The target is the PH domain of human A-kinase anchor protein 13.

Target sequence: KLVRDGSVFLKNAAGRLKEVQAVLLTDILVFLQEKDQKYIFASLDQKSTVISLKKLIVREVAHEEKGLFLISMGMTDPEMVEVHASSKEERNSWIQIIQDTIN

Starting minibinder sequence: SLSFLKFARKMLKVVKKYTDDKELAQKLIDEIDELIEKYKNEGELSEKDEEKLDEIEDKLMDLLIDVFDGEKGEELFKALRELIANQ

Folding the sequences together gives this model.
């Protein structure tokens, strides 16, 4: 079931931002890349952008008012994804709804 | 997979630096090492071993949350970012 979607930025290991569409479902968080009016799965540092909400930590990035990070310990390799929203308020909203969906 | 076990071990080593519960962190490291040996010797983990791994993961999550909610959260964040960037 769809909980929320919206545009965010993923930060790669080199510190560069990539604009993606975040799609939060009841059990997964998916990041999609827009391409010619179609959505395809976004790729970040050669890794999957489908994140299980099982065993997921969501926290603010210290001193980055628009930043949040996700640490996933699911059935796949552990990974950390840094996400930046358009504003502090949007970042806070994303953290809240992701955490509420986990709970 | 063996790569997952080894990376989980690396995460446990990092969190051990910052957690107040170093005894639990070390116990989880020891348990991961046992699972790594079993995987190397047998090519897979049994159902019982997979349940043990799930328990280790849950406890690792608890340790991470405790550190992130404490005074050393920023330090842990930076250390994990470095670990993952070098993976």
């Amino acid at each position: 079931k769809l909980v929320r979607d919206g545009s965010v930025f993923l930060k790669n290991a080199a510190g560069r931002l990539k604009e993606v569409q975040a799609v939060l479902l009841t059990d997964i968080l998916v990041f999609l890349q827009e391409k010619d009016q179609k959505y395809i799965f976004a790729s970040l540092d050669q890794k999957s952008t489908v994140i299980s909400l099982k065993k997921l930590i969501v926290r603010e990035v210290a001193h980055e008012e628009k930043g949040l990070f996700l640490i996933s310990m699911g059935m796949t390799d552990p990974e950390m994804v840094e996400v930046h929203a358009s504003s502090k308020e949007e970042r806070n909203s994303w953290i809240q709804i992701i955490q509420d969906t986990i709970n | 997979s063996l790569s997952f076990l080894k990376f989980a071990r690396k995460m446990l080593k990092v969190v051990k630096k910052y957690t107040d519960d170093k005894e639990l962190a070390q116990k989880l490291i020891d348990e991961i090492d046992e699972l790594i040996e079993k995987y190397k010797n047998e090519g897979e983990l049994s159902e019982k071993d997979e349940e043990k791994l799930d328990e280790i993961e849950d406890k690792l999550m608890d340790l991470l949350i405790d550190v992130f909610d404490g005074e050393k959260g920023e330090e842990l964040f930076k250390a994990l970012r470095e670990l993952i960037a070098n993976q």

All structures and binding outcomes here are computed predictions, untested by experiment.

## Design 1

Q: In the starting binder, the first template, Ser3 grazes target Asp77, while Phe4 rests on target Asp77 and Pro78. How does binding shift, if at all, with p.Ser3Tyr+p.Phe4Tyr in helix 1?

A: Predicted binding hardly shifts, so the template stays. Tyr3 makes no lasting contact, and Tyr4 keeps only target Pro78.

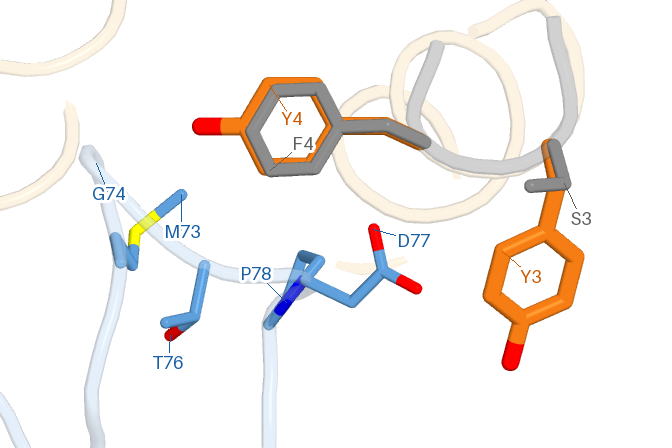
The p.Ser3Tyr+p.Phe4Tyr sites, with old side chains gray, new ones orange and target residues, including Asp77 and Pro78, blue. Each close-up shows one of several predicted models, with close polar atoms joined by dashes; the discussion ignores those that don't recur across predictions.

## Design 2

Q: Suppose p.Phe4Asn replaces the ring lying against target Asp77 and Pro78. Would the binder be poorer?

A: No, it is predicted to be about as good. Asn4 keeps both contacts and hydrogen-bonds to target Asp77 and the Thr76 backbone, suggesting that this loop also accepts a polar partner.

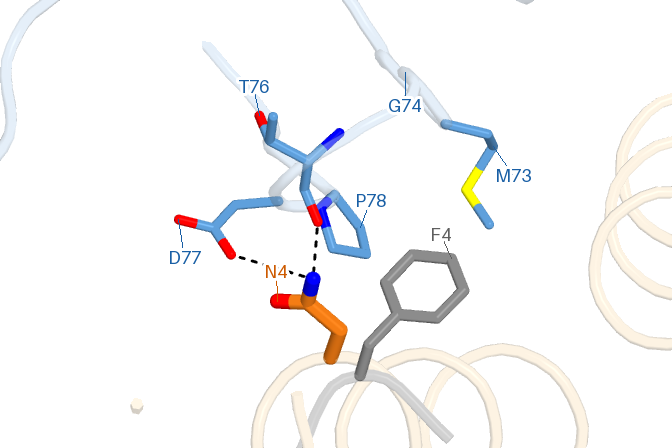
The p.Phe4Asn site beside target Thr76, Asp77 and Pro78.

## Design 3

Q: In binder helix 3, Ile65 touches target Ile57, and Phe68 sits against target Ile57, Arg59, Phe69 and Ile71. Is p.Ile65Lys+p.Phe68Ile a good or bad idea?

A: A bad idea; predicted binding drops. The complex cannot be modelled reliably, but an added charge and a lost ring could each disturb this largely hydrophobic strand surface.

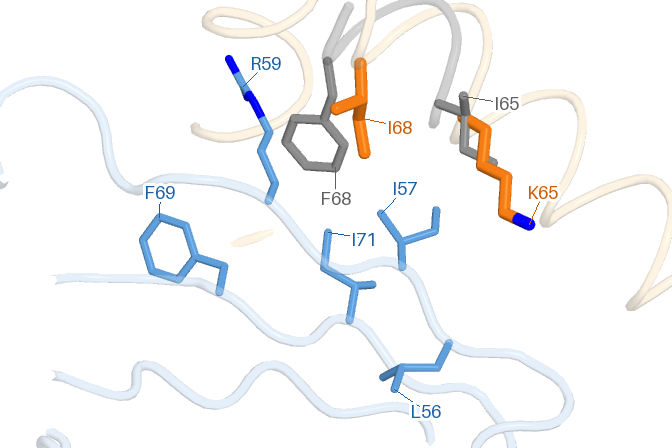
The p.Ile65Lys+p.Phe68Ile sites with target Ile57, Arg59, Phe69 and Ile71.

## Design 4

Q: Binder Phe7, in helix 1, leans on target Pro78. What is the likely effect of p.Phe7Ile?

A: No real change is predicted. Ile7 still meets target Pro78, so another hydrophobic side chain seems sufficient. Elsewhere, some contacts form and others disappear.

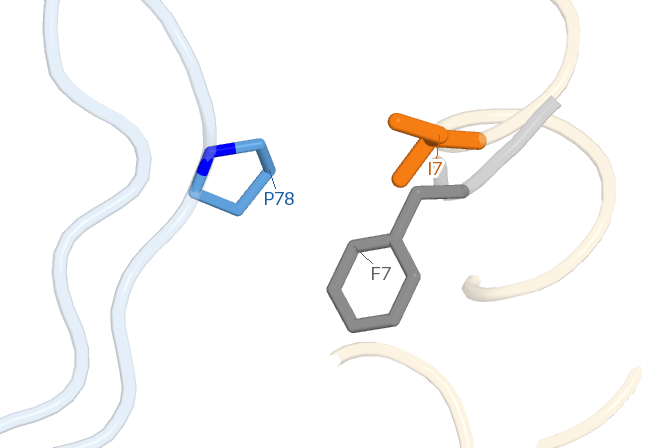
The p.Phe7Ile site beside target Pro78.

## Design 5

Q: In binder helix 4, Glu74 touches target Ala62 and hydrogen-bonds to His63, while binder Phe77 covers target Val61, Phe69 and Met80. In brief, what follows from p.Glu74Tyr+p.Phe77Ile?

A: Reduced predicted binding, with no dependable placement of the binder. Losing the glutamate's hydrogen bond may contribute, but this design cannot separate the mutations.

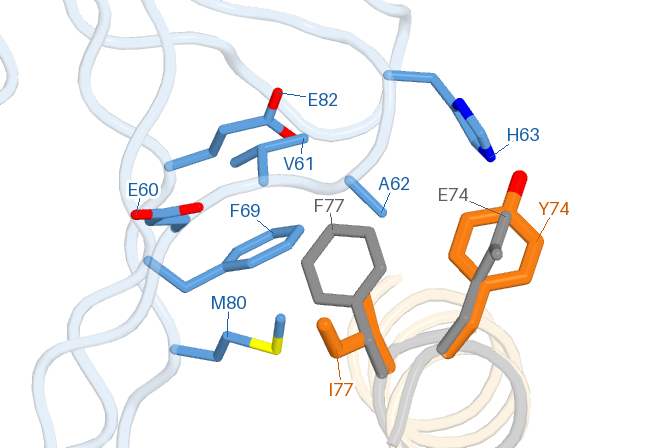
The p.Glu74Tyr+p.Phe77Ile sites with target Ala62, His63, Phe69 and Met80.

## Design 6

Q: Can you tell me how binding shifts with p.Phe4Gln, where the template's ring meets target Asp77 and Pro78?

A: It stays about level in the prediction. Gln4 lies against target Thr76, and the binder repositions, exchanging several contacts along helices 3 and 4. Gains and losses may cancel.

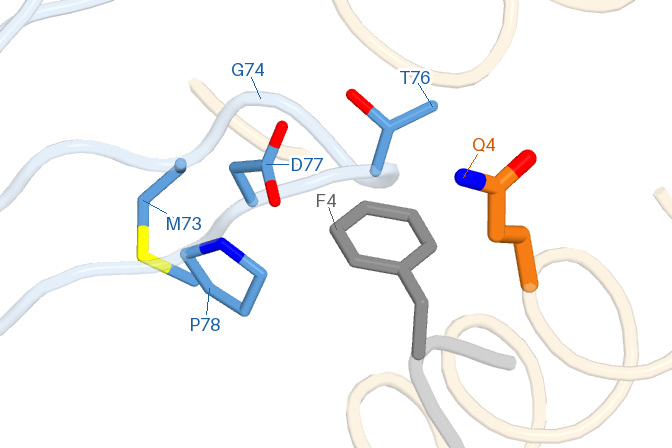
The p.Phe4Gln site near target Thr76, Asp77 and Pro78.

## Design 7

Q: Suppose p.Glu74Val alone replaces the glutamate that contacts target Ala62 and His63. Would the binder be poorer?

A: Yes, it is predicted to be poorer, and its placement is uncertain. Valine's side chain cannot hydrogen-bond to target His63, which suggests that this loop favors glutamate's reach and polarity.

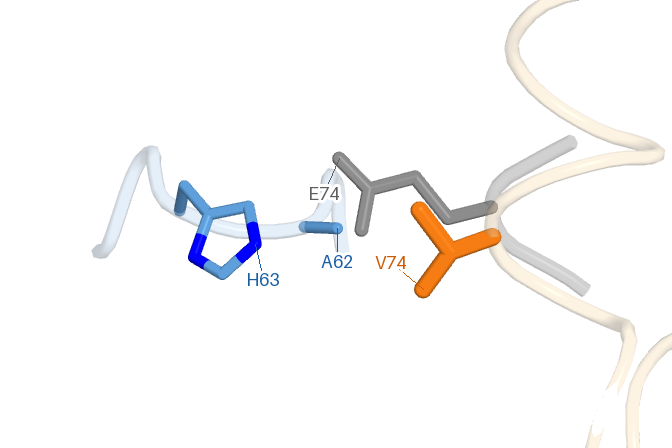
The p.Glu74Val site beside target Ala62 and His63.

## Design 8

Q: Binder Phe68 spans target Ile57, Arg59, Phe69 and Ile71. So, p.Phe68Val: good idea or bad?

A: Bad; computed binding falls, and no trustworthy arrangement emerges. Valine, like the isoleucine tried earlier, is probably too small to cover what the ring covers.

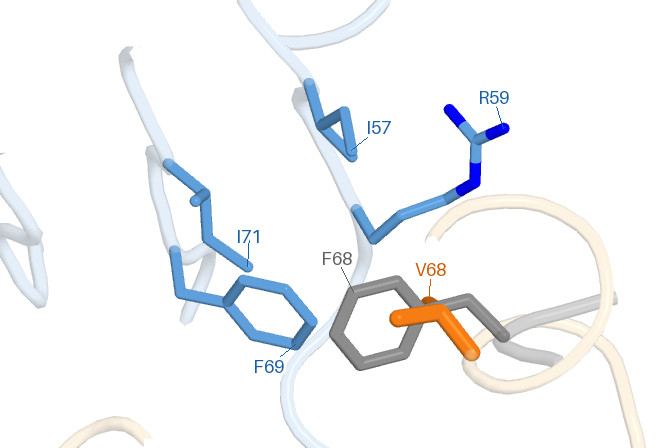
The p.Phe68Val site with target Ile57, Arg59, Phe69 and Ile71.

## Design 9

Q: Binder Ile65 rests against target Ile57. What is p.Ile65His likely to do?

A: A loss in binding is expected. The new contacts are unclear, but histidine, like lysine, is more polar than isoleucine and plausibly suits this hydrophobic partner less well.

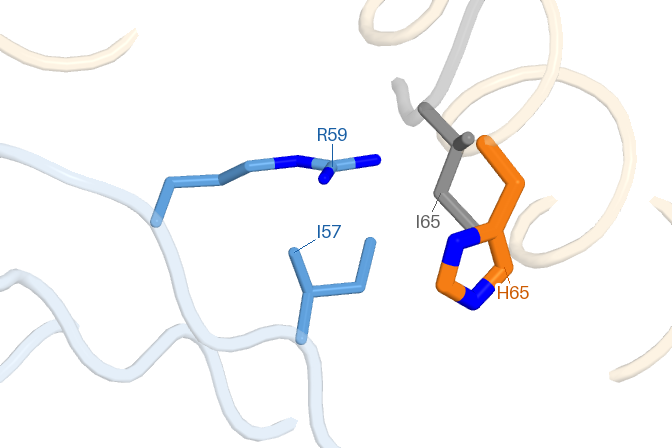
The p.Ile65His site beside target Ile57 and Arg59.

## Design 10

Q: Binder Phe4 touches target Asp77 and Pro78, and binder Phe77 touches target Val61, Phe69 and Met80. How would you summarise p.Phe4Tyr+p.Phe77Glu?

A: Greatly enhanced predicted binding, and both mutations enter the template. Tyr4 hydrogen-bonds to the backbone of target Gly74 and lies against Gly74 and Pro78. Binder Glu77 hydrogen-bonds to the backbone of target Ala62 and still touches Phe69. Binder Arg81 now meets target Met80 and is no longer near the like charge of target Lys11. Polar groups anchored to the target's backbone may explain the gain, though this design alone cannot divide the credit.

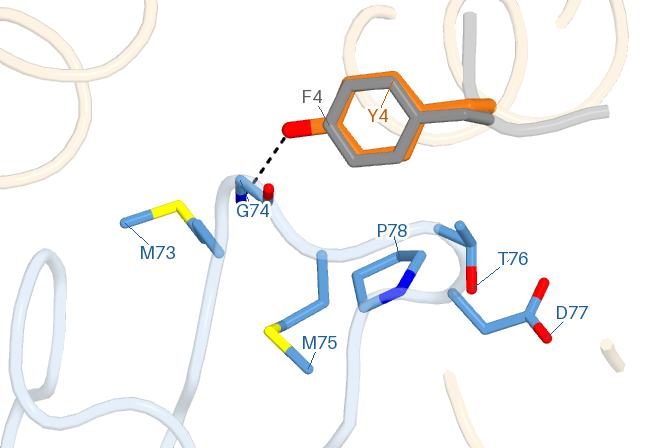
The p.Phe4Tyr site with target Gly74, Asp77 and Pro78.

## Design 11

Q: Binder Tyr4 engages target Gly74 and Pro78, while Glu57 in binder helix 3 forms a salt bridge with target Lys55. Which way, if any, does p.Tyr4Glu+p.Glu57Asp shift binding?

A: Downward, by prediction. Asp57 keeps the bridge, but Glu4 only brushes target Gly74 and Met75, and binder Met61 loses target Leu56. The missing tyrosine contacts are a plausible cause, although neither mutation is tested alone.

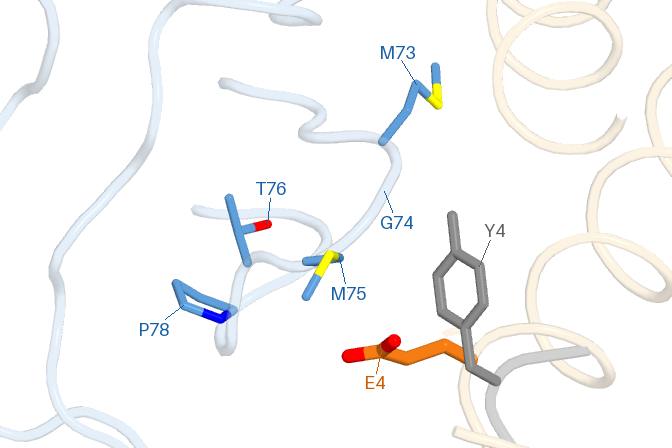
The p.Tyr4Glu site near target Gly74, Met75 and Pro78.

## Design 12

Q: In helix 3, binder Met61 nestles among target Lys55, Leu56, Ile57 and Met73, and binder Asp69 pairs with target Arg59. With p.Met61Ser+p.Asp69Ser, would the binder be poorer?

A: Yes, far poorer in the prediction, with no reliable bound structure. The small serines presumably sacrifice both hydrophobic packing and a salt bridge, whose separate costs are unknown.

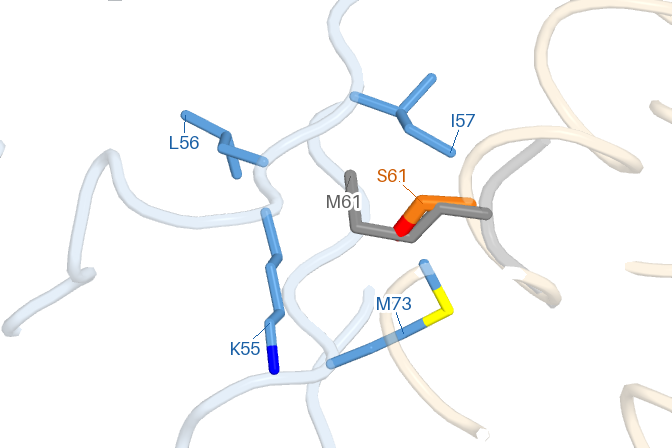
The p.Met61Ser site with target Lys55, Leu56, Ile57 and Met73.

## Design 13

Q: Binder Glu77 contacts the target's Ala62 backbone and Phe69. Is restoring the ring with p.Glu77Phe a good or bad idea?

A: A bad one; modelled binding drops. The ring regains target Val61 and Met80 but loses the hydrogen bond, and binder Arg81 leaves target Met80 and again lies near Lys11. Since binder Tyr4 remains, this isolates a benefit from Glu77, perhaps through hydrogen bonding and charge balance.

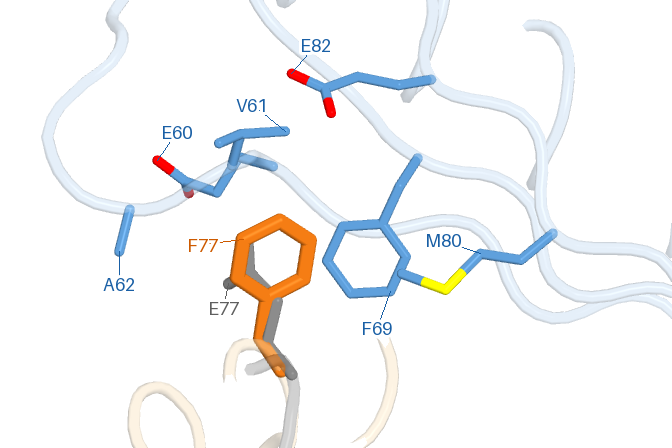
The p.Glu77Phe site with target Val61, Ala62, Phe69 and Met80.

## Design 14

Q: Met11 in binder helix 1 presses on target Met73, while the binder's terminal Gln87 skims target Lys47, Asp77 and Pro78. What is the likely effect of p.Met11Asn+p.Gln87His?

A: A large predicted loss. Asn11 scarcely reaches target Met73, and His87 holds no stable contact. Losing the hydrophobic methionine pairing may be responsible, but either mutation could contribute.

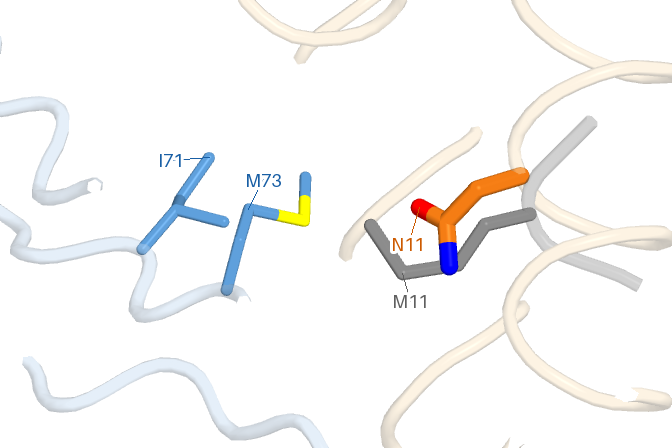
The p.Met11Asn site beside target Ile71 and Met73.

## Design 15

Q: Arg81 in binder helix 4 lies on target Met80 and forms a salt bridge with Glu82. In short, what does p.Arg81Tyr mean for binding?

A: Essentially unaltered predicted binding, so the template keeps arginine. Tyr81 retains target Met80 and hydrogen-bonds to Glu82, apparently filling both roles.

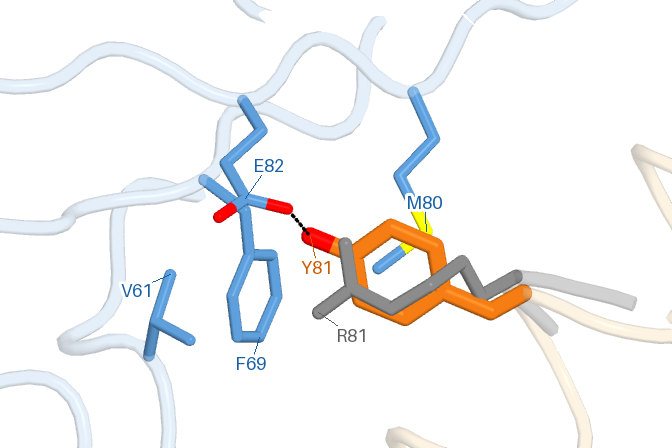
The p.Arg81Tyr site beside target Met80 and Glu82.

## Design 16

Q: Ala8 in binder helix 1 has no consistent target contact. How does binding shift, if at all, with p.Ala8Ile?

A: Predicted binding shifts upward, and Ile8 joins the template. It only just reaches target Met73. Extra hydrophobic bulk may help, but so light a contact does not fully explain the gain.

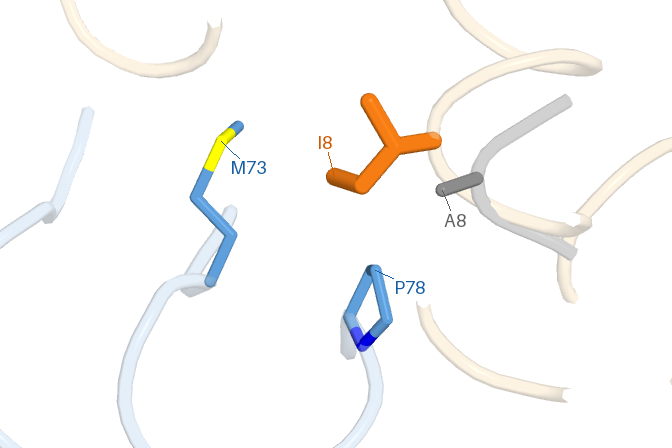
The p.Ala8Ile site near target Met73 and Pro78.

## Design 17

Q: Ile84 in binder helix 4 touches target Met80. Suppose p.Ile84Phe is present: would the binder be poorer?

A: No, it is predicted to be far better and becomes the template. Phe84 spreads across target Ile71, Pro78, Glu79 and Met80, probably filling space that isoleucine leaves open. Binder Met11 also settles against target Met73, and binder Gln87 hydrogen-bonds to the backbone of target Pro78.

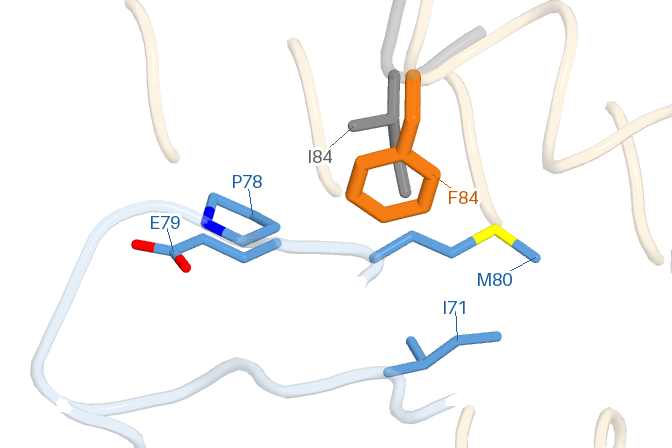
The p.Ile84Phe site with target Ile71, Pro78, Glu79 and Met80.

## What the predictions favor

The best design carries p.Phe4Tyr+p.Ala8Ile+p.Phe77Glu+p.Ile84Phe. Its interface is confidently modelled, and it is predicted to bind far better than the start.

Final sequence: SLSYLKFIRKMLKVVKKYTDDKELAQKLIDEIDELIEKYKNEGELSEKDEEKLDEIEDKLMDLLIDVFDGEKGEELEKALRELFANQ

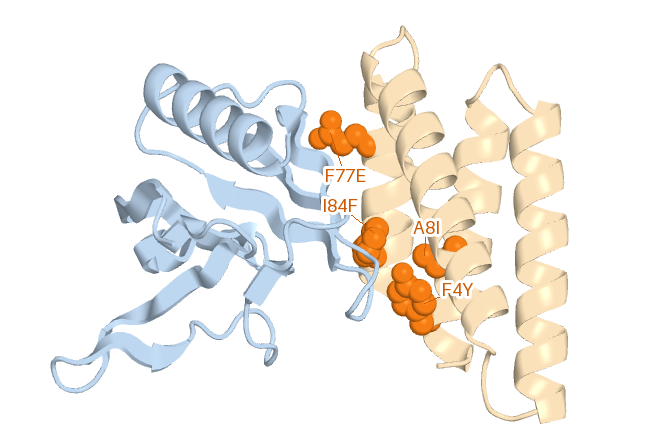
The final complex, with the target pale blue, the binder pale orange and side chains that differ from the start as orange spheres.

On binder helix 3, the predictions favor hydrophobic Met61 and Ile65 and aromatic Phe68 over the target's strands around Ile57. Acidic residues flank this patch: binder Asp54, Glu57 and Asp58 pair with target Lys55, and binder Asp69 with target Arg59.

On helix 4, they favor glutamates at 74 and 77, which hydrogen-bond to the target's loop at His63 and Ala62, and an aromatic ring at 84 across target Ile71 to Met80. Binder position 81 accepts arginine or tyrosine.

On helix 1, they favor hydrophobic side chains at 8 and 11, facing target Met73. Binder position 7 accepts phenylalanine or isoleucine, and position 4 tolerates several uncharged residues.

They argue against valine at binder position 68 or 74, histidine at 65 and a return to phenylalanine at 77. Small polar residues at 11, 61 and 69 and an acid at 4 also look risky, though that evidence comes only from paired mutations.